# Editing a helical minibinder against a DUF2938 protein

The target is a DUF2938 domain-containing protein from an unclassified Pedobacter: MINPFVKTVVCSIAGTTMMTASSALMSLIGQDFREPERLRGLITRALPFIPKKARSLSAWAAHYAMGAVFSAVYVKLWEAKKLKPTATCGLTLGVASGLIGIAIWKATFAAHPLSPLMNYKRFYLQRIPAHIVFAIFATIAYQAMQKQEEGKNDIEKQGSIELS

The starting design is a 63-residue minibinder: PMSKEELRRALLALQEYEEELDDLVDEADEEGNEEREPELQERQPELIEEMEPLYEQYRQYDQ

Folding the sequences together gives this model.
């Protein structure tokens, strides 16, 4: 059985990476709304005296850490069998996560003394499809790990029967 | 005293320069220009210091 912590990490990597790619695509028209770039900009304005590479690393670390938080919730719900890891559930989780993501970003910008001048309505609206992408790919990763577990169990079960 | 619109235009100009400065830092780093890259990096805190008083004035219009 795959450890739920490992499931969370794998789901986070898959979901966060694909969410960032989708945000990059949406950023081709207009302002750059990629999440790690917006985070790096906030860090730059808060801590400009540290090197750009350290600010970038911190922004990417924060981005994947938030992905891990969302994925931990998904994995907990899936492991407790309160939700099924299906495309319909992934869409629902994505919309819910997107709304929560908007709230988190609003709080972050409100707390920052030098928040950027940007089109906030469009930034927040893009968080919904971005988190739908996150949830879909997190679901795909979870399903792949489920299939791997089921395959292992079937092999072990068949080997046990053959030896008896 | 600057109007709200003048402050917004000044802040947008500084923000655009901030983005250009980030790109110039990356370019100097990729070229291995060990003199230019730190010179550009040192301009970033100076730019933030320039923005701060303008943001303070601008926020007063949003009260």
């Amino acid at each position: 059985m795959i450890n739920p912590f490992v499931k969370t990490v794998v789901c986070s990597i898959a979901g966060t990476t694909m969410m960032t790619a989708s945000s990059a695509l949406m950023s081709l028209i207009g302002q750059d709304f990629r999440e790690p770039e917006r985070l790096r900009g906030l860090i730059t304005r808060a801590l400009p005296f540290i090197p750009k590479k350290a600010r970038s690393l911190s922004a990417w670390a924060a981005h994947y850490a938030m992905g891990a938080v969302f994925s931990a919730v998904y994995v907990k719900l899936w492991e407790a069998k309160k939700l099924k890891p299906t495309a319909t559930c992934g869409l629902t989780l994505g919309v819910a996560s997107g709304l929560i993501g908007i709230a988190i970003w609003k709080a972050t910008f409100a707390a920052h003394p030098l928040s950027p001048l940007m089109n906030y309505k469009r930034f927040y609206l893009q968080r919904i499809p971005a988190h739908i992408v996150f949830a879909i790919f997190a679901t795909i990763a979870y399903q792949a790990m489920q299939k791997q577990e089921e395959g292992k169990n079937d092999i072990e079960k068949q080997g046990s029967i053959e030896l008896s | 005293p600057m109007s709200k619109e003048e402050l917004r235009r000044a802040l947008l100009a500084l923000q655009e320069y901030e983005e250009e400065l980030d790109d110039l830092v990356d370019e100097a780093d990729e070229e291995g220009n060990e003199e230019r890259e730190p010179e550009l990096q040192e301009r970033q805190p100076e730019l933030i210091e320039e923005m701060e008083p303008l943001y303070e004035q601008y926020r007063q219009y949003d009260q």

The site combines the target's basic residues Arg40, Arg45, Lys52, Lys53 and Arg55 with largely nonpolar loops at Pro48–Pro51 and Pro113–Leu117. The binder's first helix presents acidic side chains to the basic patch and also touches target Leu117, while its second helix runs along both loops. All structures and binding outcomes here are computed predictions, not measurements. Each variant is compared with the baseline, the best design so far.

## Gln15→Phe and Asp26→Lys

Given these edits, binding is expected to be greatly diminished. In the baseline, binder Gln15 hydrogen-bonds to target Arg45 and the backbone of target Leu117, and binder Asp26 forms a salt bridge with target Lys52. Phenylalanine cannot make those hydrogen bonds, and lysine brings like charges together. Either could be responsible, and the variant has no reliable modelled placement to inspect. Neither edit is kept.

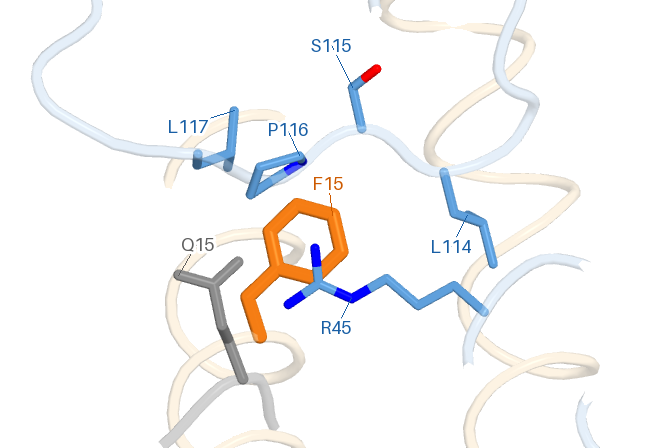
Binder Gln15→Phe near target Arg45 and Leu114–Leu117, with the old side chain gray, the new one orange and target residues blue. The close-ups each come from a single predicted structure, whose polar contacts are dashed; the discussion ignores those that don't recur across predictions.

## Glu18→Lys

The predicted affinity of this variant comes out far behind the baseline. Binder Glu18 forms a salt bridge with target Arg45, whereas the lysine variant finds no convincing position on the target. Turning attraction into repulsion is the likely cause, and Glu18 stays.

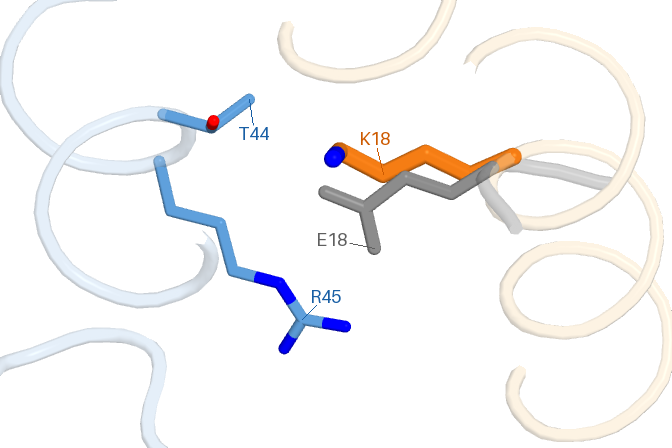
Binder Glu18→Lys near target Thr44 and Arg45, with the variant laid onto the baseline's pose.

## Asp26→Glu

This variant is predicted to bind about as well as the baseline. The longer glutamate keeps the salt bridge with target Lys52 and also rests against it, while binder Gln41 loses its hydrogen bond to that lysine's backbone. A flexible lysine can apparently pair with an acid of either length. The baseline retains Asp26.

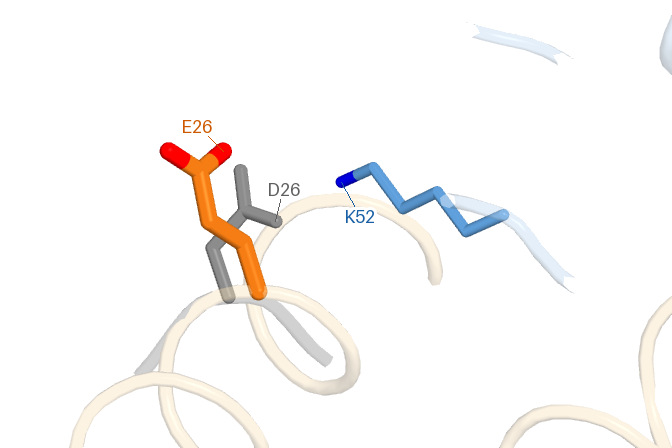
Binder Asp26→Glu beside target Lys52.

## Gln15→Val

In silico, Gln15→Val should sharply lower affinity. The binder's glutamine lies against target Leu117 and hydrogen-bonds to its backbone and to target Arg45; with valine, no dependable complex emerges. Valine is short, nonpolar and less suited to a helix, so it probably cannot link these parts of the site. The edit is dropped.

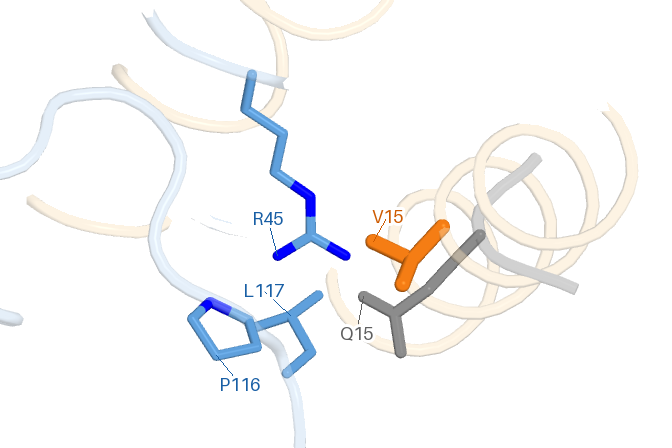
Binder Gln15→Val near target Arg45, Pro116 and Leu117.

## Glu5→Ala and Tyr58→Met

Together these edits give a probable improvement in modelled binding. Binder position 5 has no persistent target contact before or after, and binder Tyr58 only grazes target Leu117, a touch that methionine does not maintain. The contacts therefore do not explain the gain. Both new residues suit helices and might help the fold, but neither can be credited separately. Both enter the baseline.

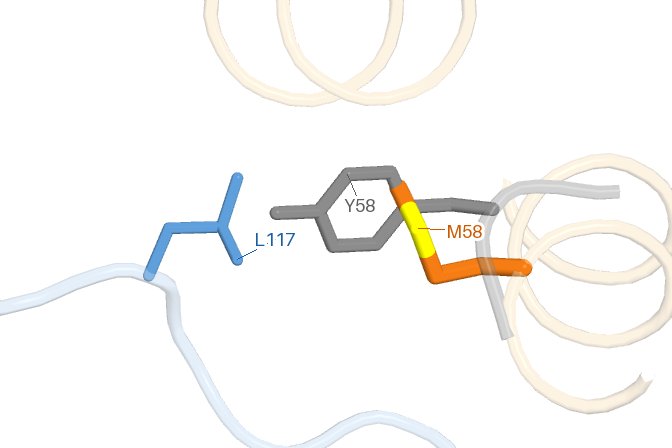
Binder Tyr58→Met near target Leu117.

## Gln15→Phe and Asp22→Gln

For this variant, the computed verdict is a severely impaired binder. Phenylalanine again removes the amide of binder Gln15, while neutral glutamine cannot reproduce the salt bridges from binder Asp22 to target Arg40 and Lys52. The resulting complex is too uncertain to read, and either loss may matter. The baseline stands.

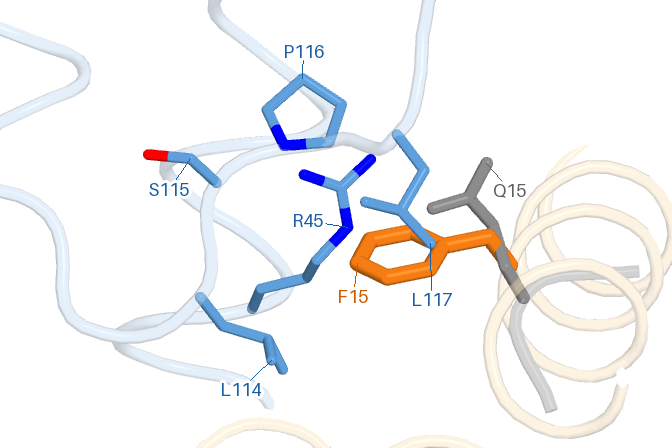
Binder Gln15→Phe alongside target Arg45 and the Leu114–Leu117 stretch.

## Leu12→Val

Given Leu12→Val, expected binding is essentially unaltered. Binder Leu12 sits against target Leu117, which the shorter valine only brushes, and binder Pro45 picks up a contact with target Phe49. Close packing at position 12 seems dispensable, unless the new contact offsets its loss. Leu12 remains.

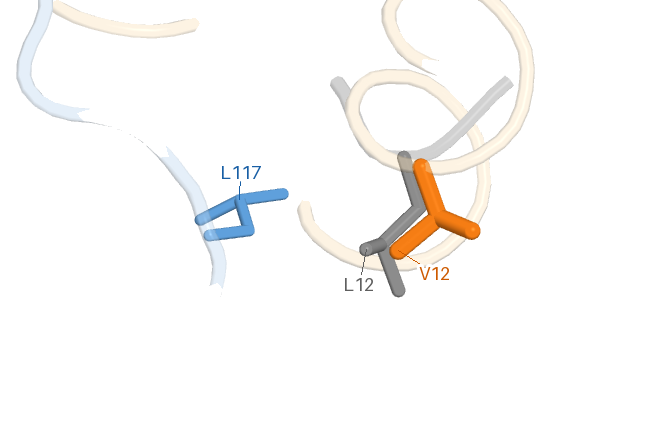
Binder Leu12→Val beside target Leu117.

## Leu12→Arg and Glu18→Arg

Set against the baseline, this variant's predicted affinity falls far behind. One arginine replaces the binder's nonpolar contact with target Leu117, and the other reverses the charge facing target Arg45. No trustworthy binding arrangement results. Repulsion at binder position 18 would agree with Glu18→Lys, although position 12 may contribute. Both edits are discarded.

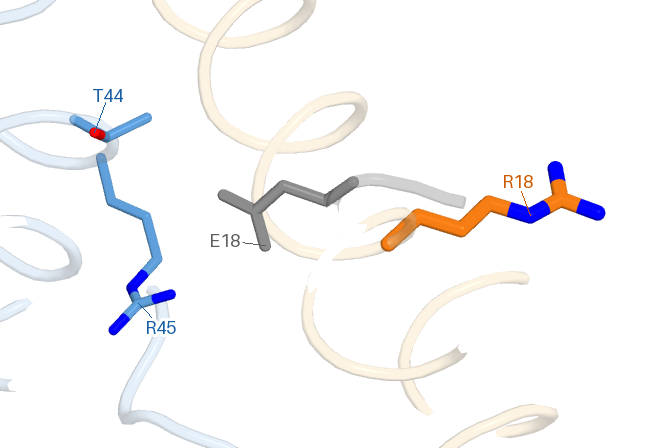
Binder Glu18→Arg near target Thr44 and Arg45.

## Pro45→Ile

The Pro45→Ile variant is predicted to be a stronger binder than the baseline. The binder's proline touches target Pro48, whereas isoleucine reaches both that residue and target Phe49. Elsewhere, binder Gln41 gains a hydrogen bond to the backbone of target Ile50, and binder Asp22 loses its packing and backbone hydrogen bond with target Lys52.

The larger hydrophobic side chain probably covers the nonpolar loop more fully. Replacing proline also restores a backbone NH, which may steady the binder's second helix. The edit joins the baseline.

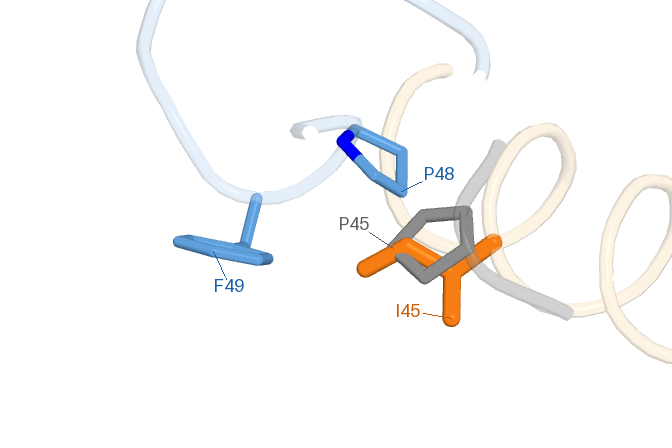
Binder Pro45→Ile beside target Pro48 and Phe49.

## Asp26→His and Gln63→Pro

In silico, this pair should lower affinity. Binder His26 lies against target Lys52 without the salt bridge that aspartate makes, and binder Glu18 and Met51 lose their packing against target Arg45. Position 63, the binder's last residue, has no lasting contact in either form. The lost charge is the likelier cause, though this variant alone cannot show it. Neither edit is adopted.

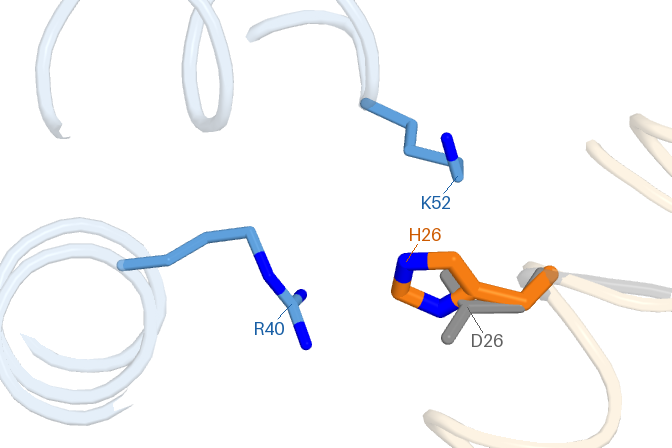
Binder Asp26→His near target Arg40 and Lys52.

## Glu18→Tyr and Glu52→Thr

A large impairment is the predicted effect of these edits. In the baseline, binder Glu18 lies along target Arg45 and pairs with its charge, while binder Glu52 contacts target Leu114. The variant cannot be placed with confidence. Since tyrosine is neutral, losing the acid at position 18 may be costly even without repulsion, but the shorter threonine could also be responsible. The baseline is unchanged.

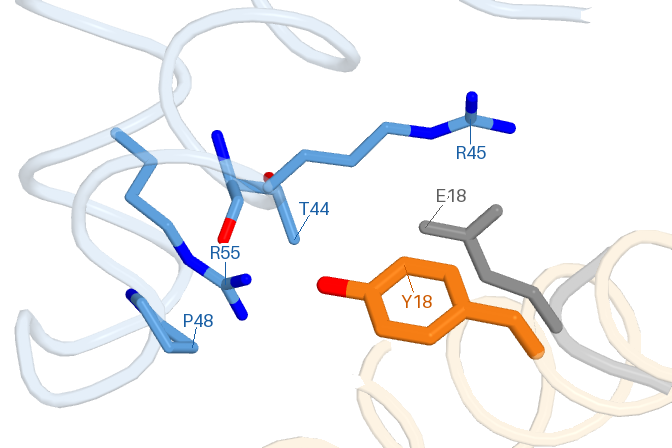
Binder Glu18→Tyr with target Thr44, Arg45, Pro48 and Arg55.

## Tyr61→Val and Gln63→Pro

The computed verdict on this variant is a roughly equivalent binder. Neither binder position holds a contact with the target before or after editing, which suggests that this end of the chain lies outside the working interface. The edits are not carried forward.

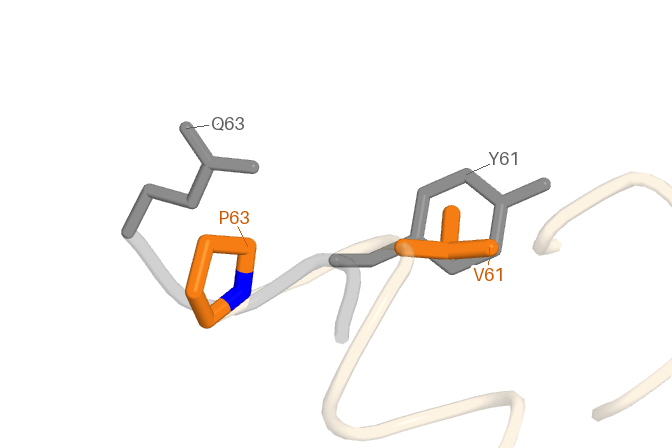
Binder Tyr61→Val and Gln63→Pro, with no target residue close enough to draw.

## Asp26→His

Given Asp26→His alone, binding is expected to diminish. Histidine again touches target Lys52 without forming a salt bridge, and binder Glu18 loses both its packing and its salt bridge with target Arg45. This edit is thus sufficient for a predicted loss without Gln63→Pro. Because glutamate is tolerated here and mostly neutral histidine is not, negative charge appears to be what counts. Asp26 stays.

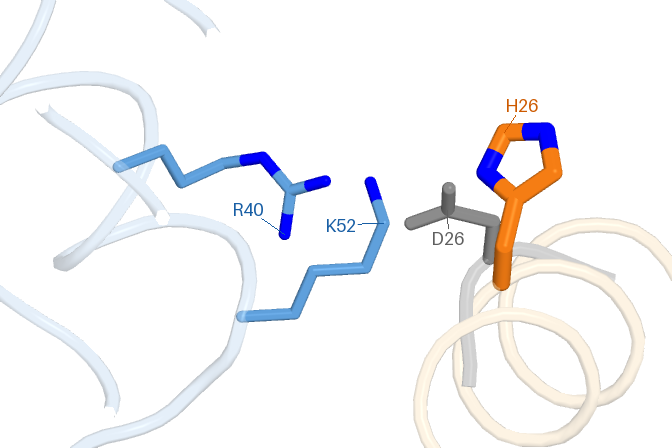
Binder Asp26→His with target Arg40 and Lys52.

## Glu49→Gln and Gln63→Pro

The modelled affinity of this variant comes out about even with the baseline. Neither binder position engages the target consistently in either form. Removing an unpaired acid seems to cost little, suggesting that the placement of negative charge matters more than a small change in its total. Neither edit is retained.

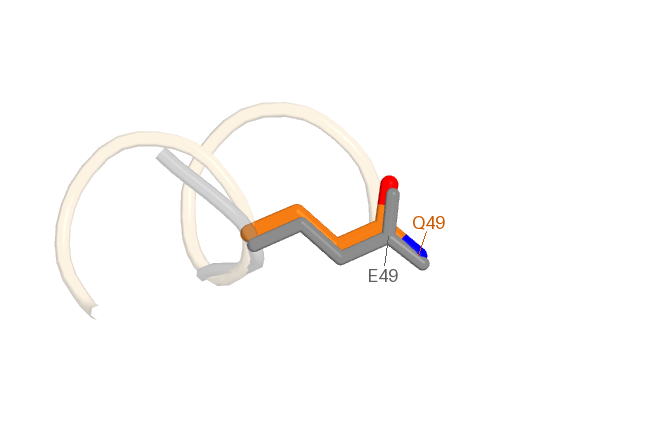
Binder Glu49→Gln, with no target residue near enough to show.

## Glu30→Asn

This variant is predicted to differ little from the baseline in binding. Binder Glu30 lies a helical turn beyond Asp26, but neither it nor asparagine has a regular partner on the target. That probably explains why its charge can be spared. The baseline is kept.

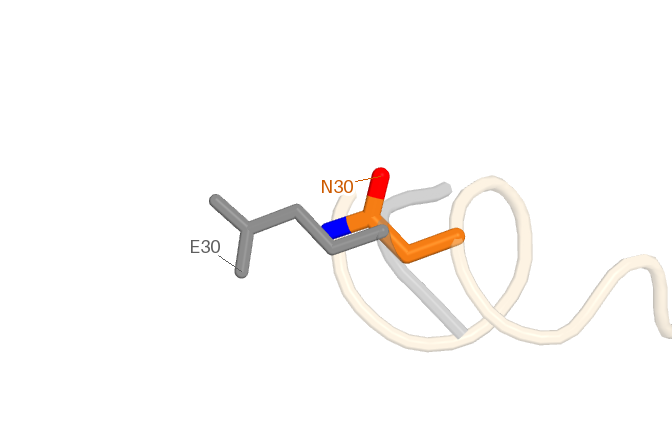
Binder Glu30→Asn, with no target residue within drawing range.

## Tyr55→Glu

In silico, Tyr55→Glu should greatly lower affinity. Binder Tyr55 hydrogen-bonds to target Arg45 and the backbone of target Ser115, and rests against target Leu114 and Ser115. Glutamate keeps only the Leu114 contact, and binder Met51 also loses contact with target Arg45. Although an acid might seem suited to a nearby arginine, it apparently lacks the reach and broad ring with which tyrosine spans this part of the site. The edit is rejected.

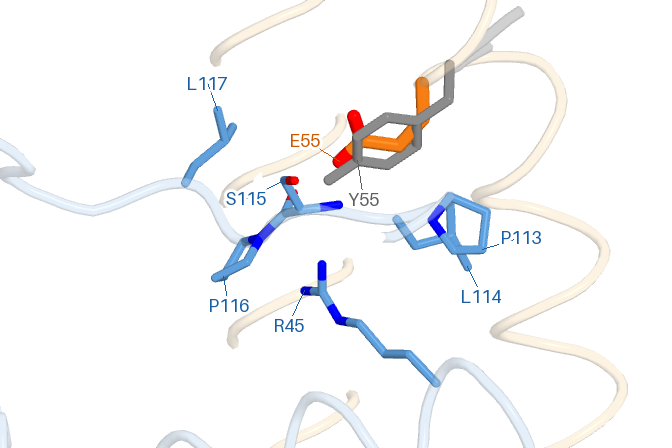
Binder Tyr55→Glu near target Arg45 and Pro113–Leu117.

## Gln63→Pro

On its own, Gln63→Pro is a probable wash for predicted binding. Neither side chain makes a sustained target contact, and a proline at the very end of the binder has little helix to disturb. This agrees with the neutral pairs that contain the edit. Gln63 remains.

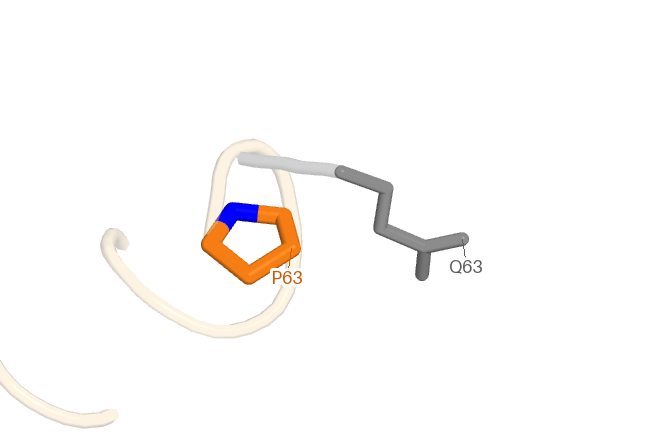
Binder Gln63→Pro, with the old binder laid onto the new pose and no target residue close enough to draw.

## The resulting design

The best design carries Glu5→Ala, Pro45→Ile and Tyr58→Met: PMSKAELRRALLALQEYEEELDDLVDEADEEGNEEREPELQERQIELIEEMEPLYEQMRQYDQ

It is predicted to bind far better than the starting design, and its interface is modelled with confidence.

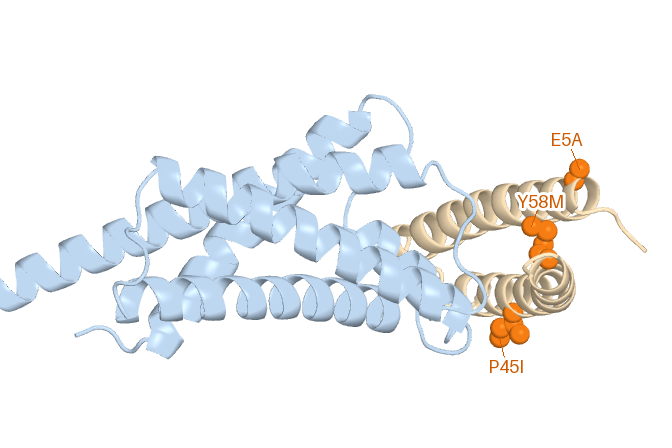
The whole final complex, with the target pale blue, the binder pale orange and the side chains that differ from the start as orange spheres.

## What this target wants from a binder

The predictions favor a binder that surrounds target Arg45 and connects it to the Pro113–Leu117 loop. Binder position 18 supplies an acid to pair with the arginine. Binder Gln15 offers a long amide and Tyr55 a hydroxyl-bearing ring, each hydrogen-bonding to both the arginine and the loop backbone. Every variant that changes one of these positions fares far worse. Binder Ile48 and Met51 also pack against the arginine, though neither is tested by an edit.

Beyond this center, the predictions favor an acid at binder position 26, either aspartate or glutamate, facing target Lys52. At binder position 45 they prefer hydrophobic isoleucine to proline, against target Pro48 and Phe49. Binder Ala5 and Met58 are favored as a pair, for reasons the contacts do not reveal. Valine is tolerated at binder position 12, as are the edits tried at positions 30, 49, 61 and 63.

The changes to avoid, on these predictions, are a positive charge at binder position 18, a nonpolar replacement for Gln15, loss of the acid at position 26, and exchange of the Tyr55 ring for a shorter acid. Even on this basic surface, negative charge appears useful mainly where it can reach a partner without displacing good packing and hydrogen bonds.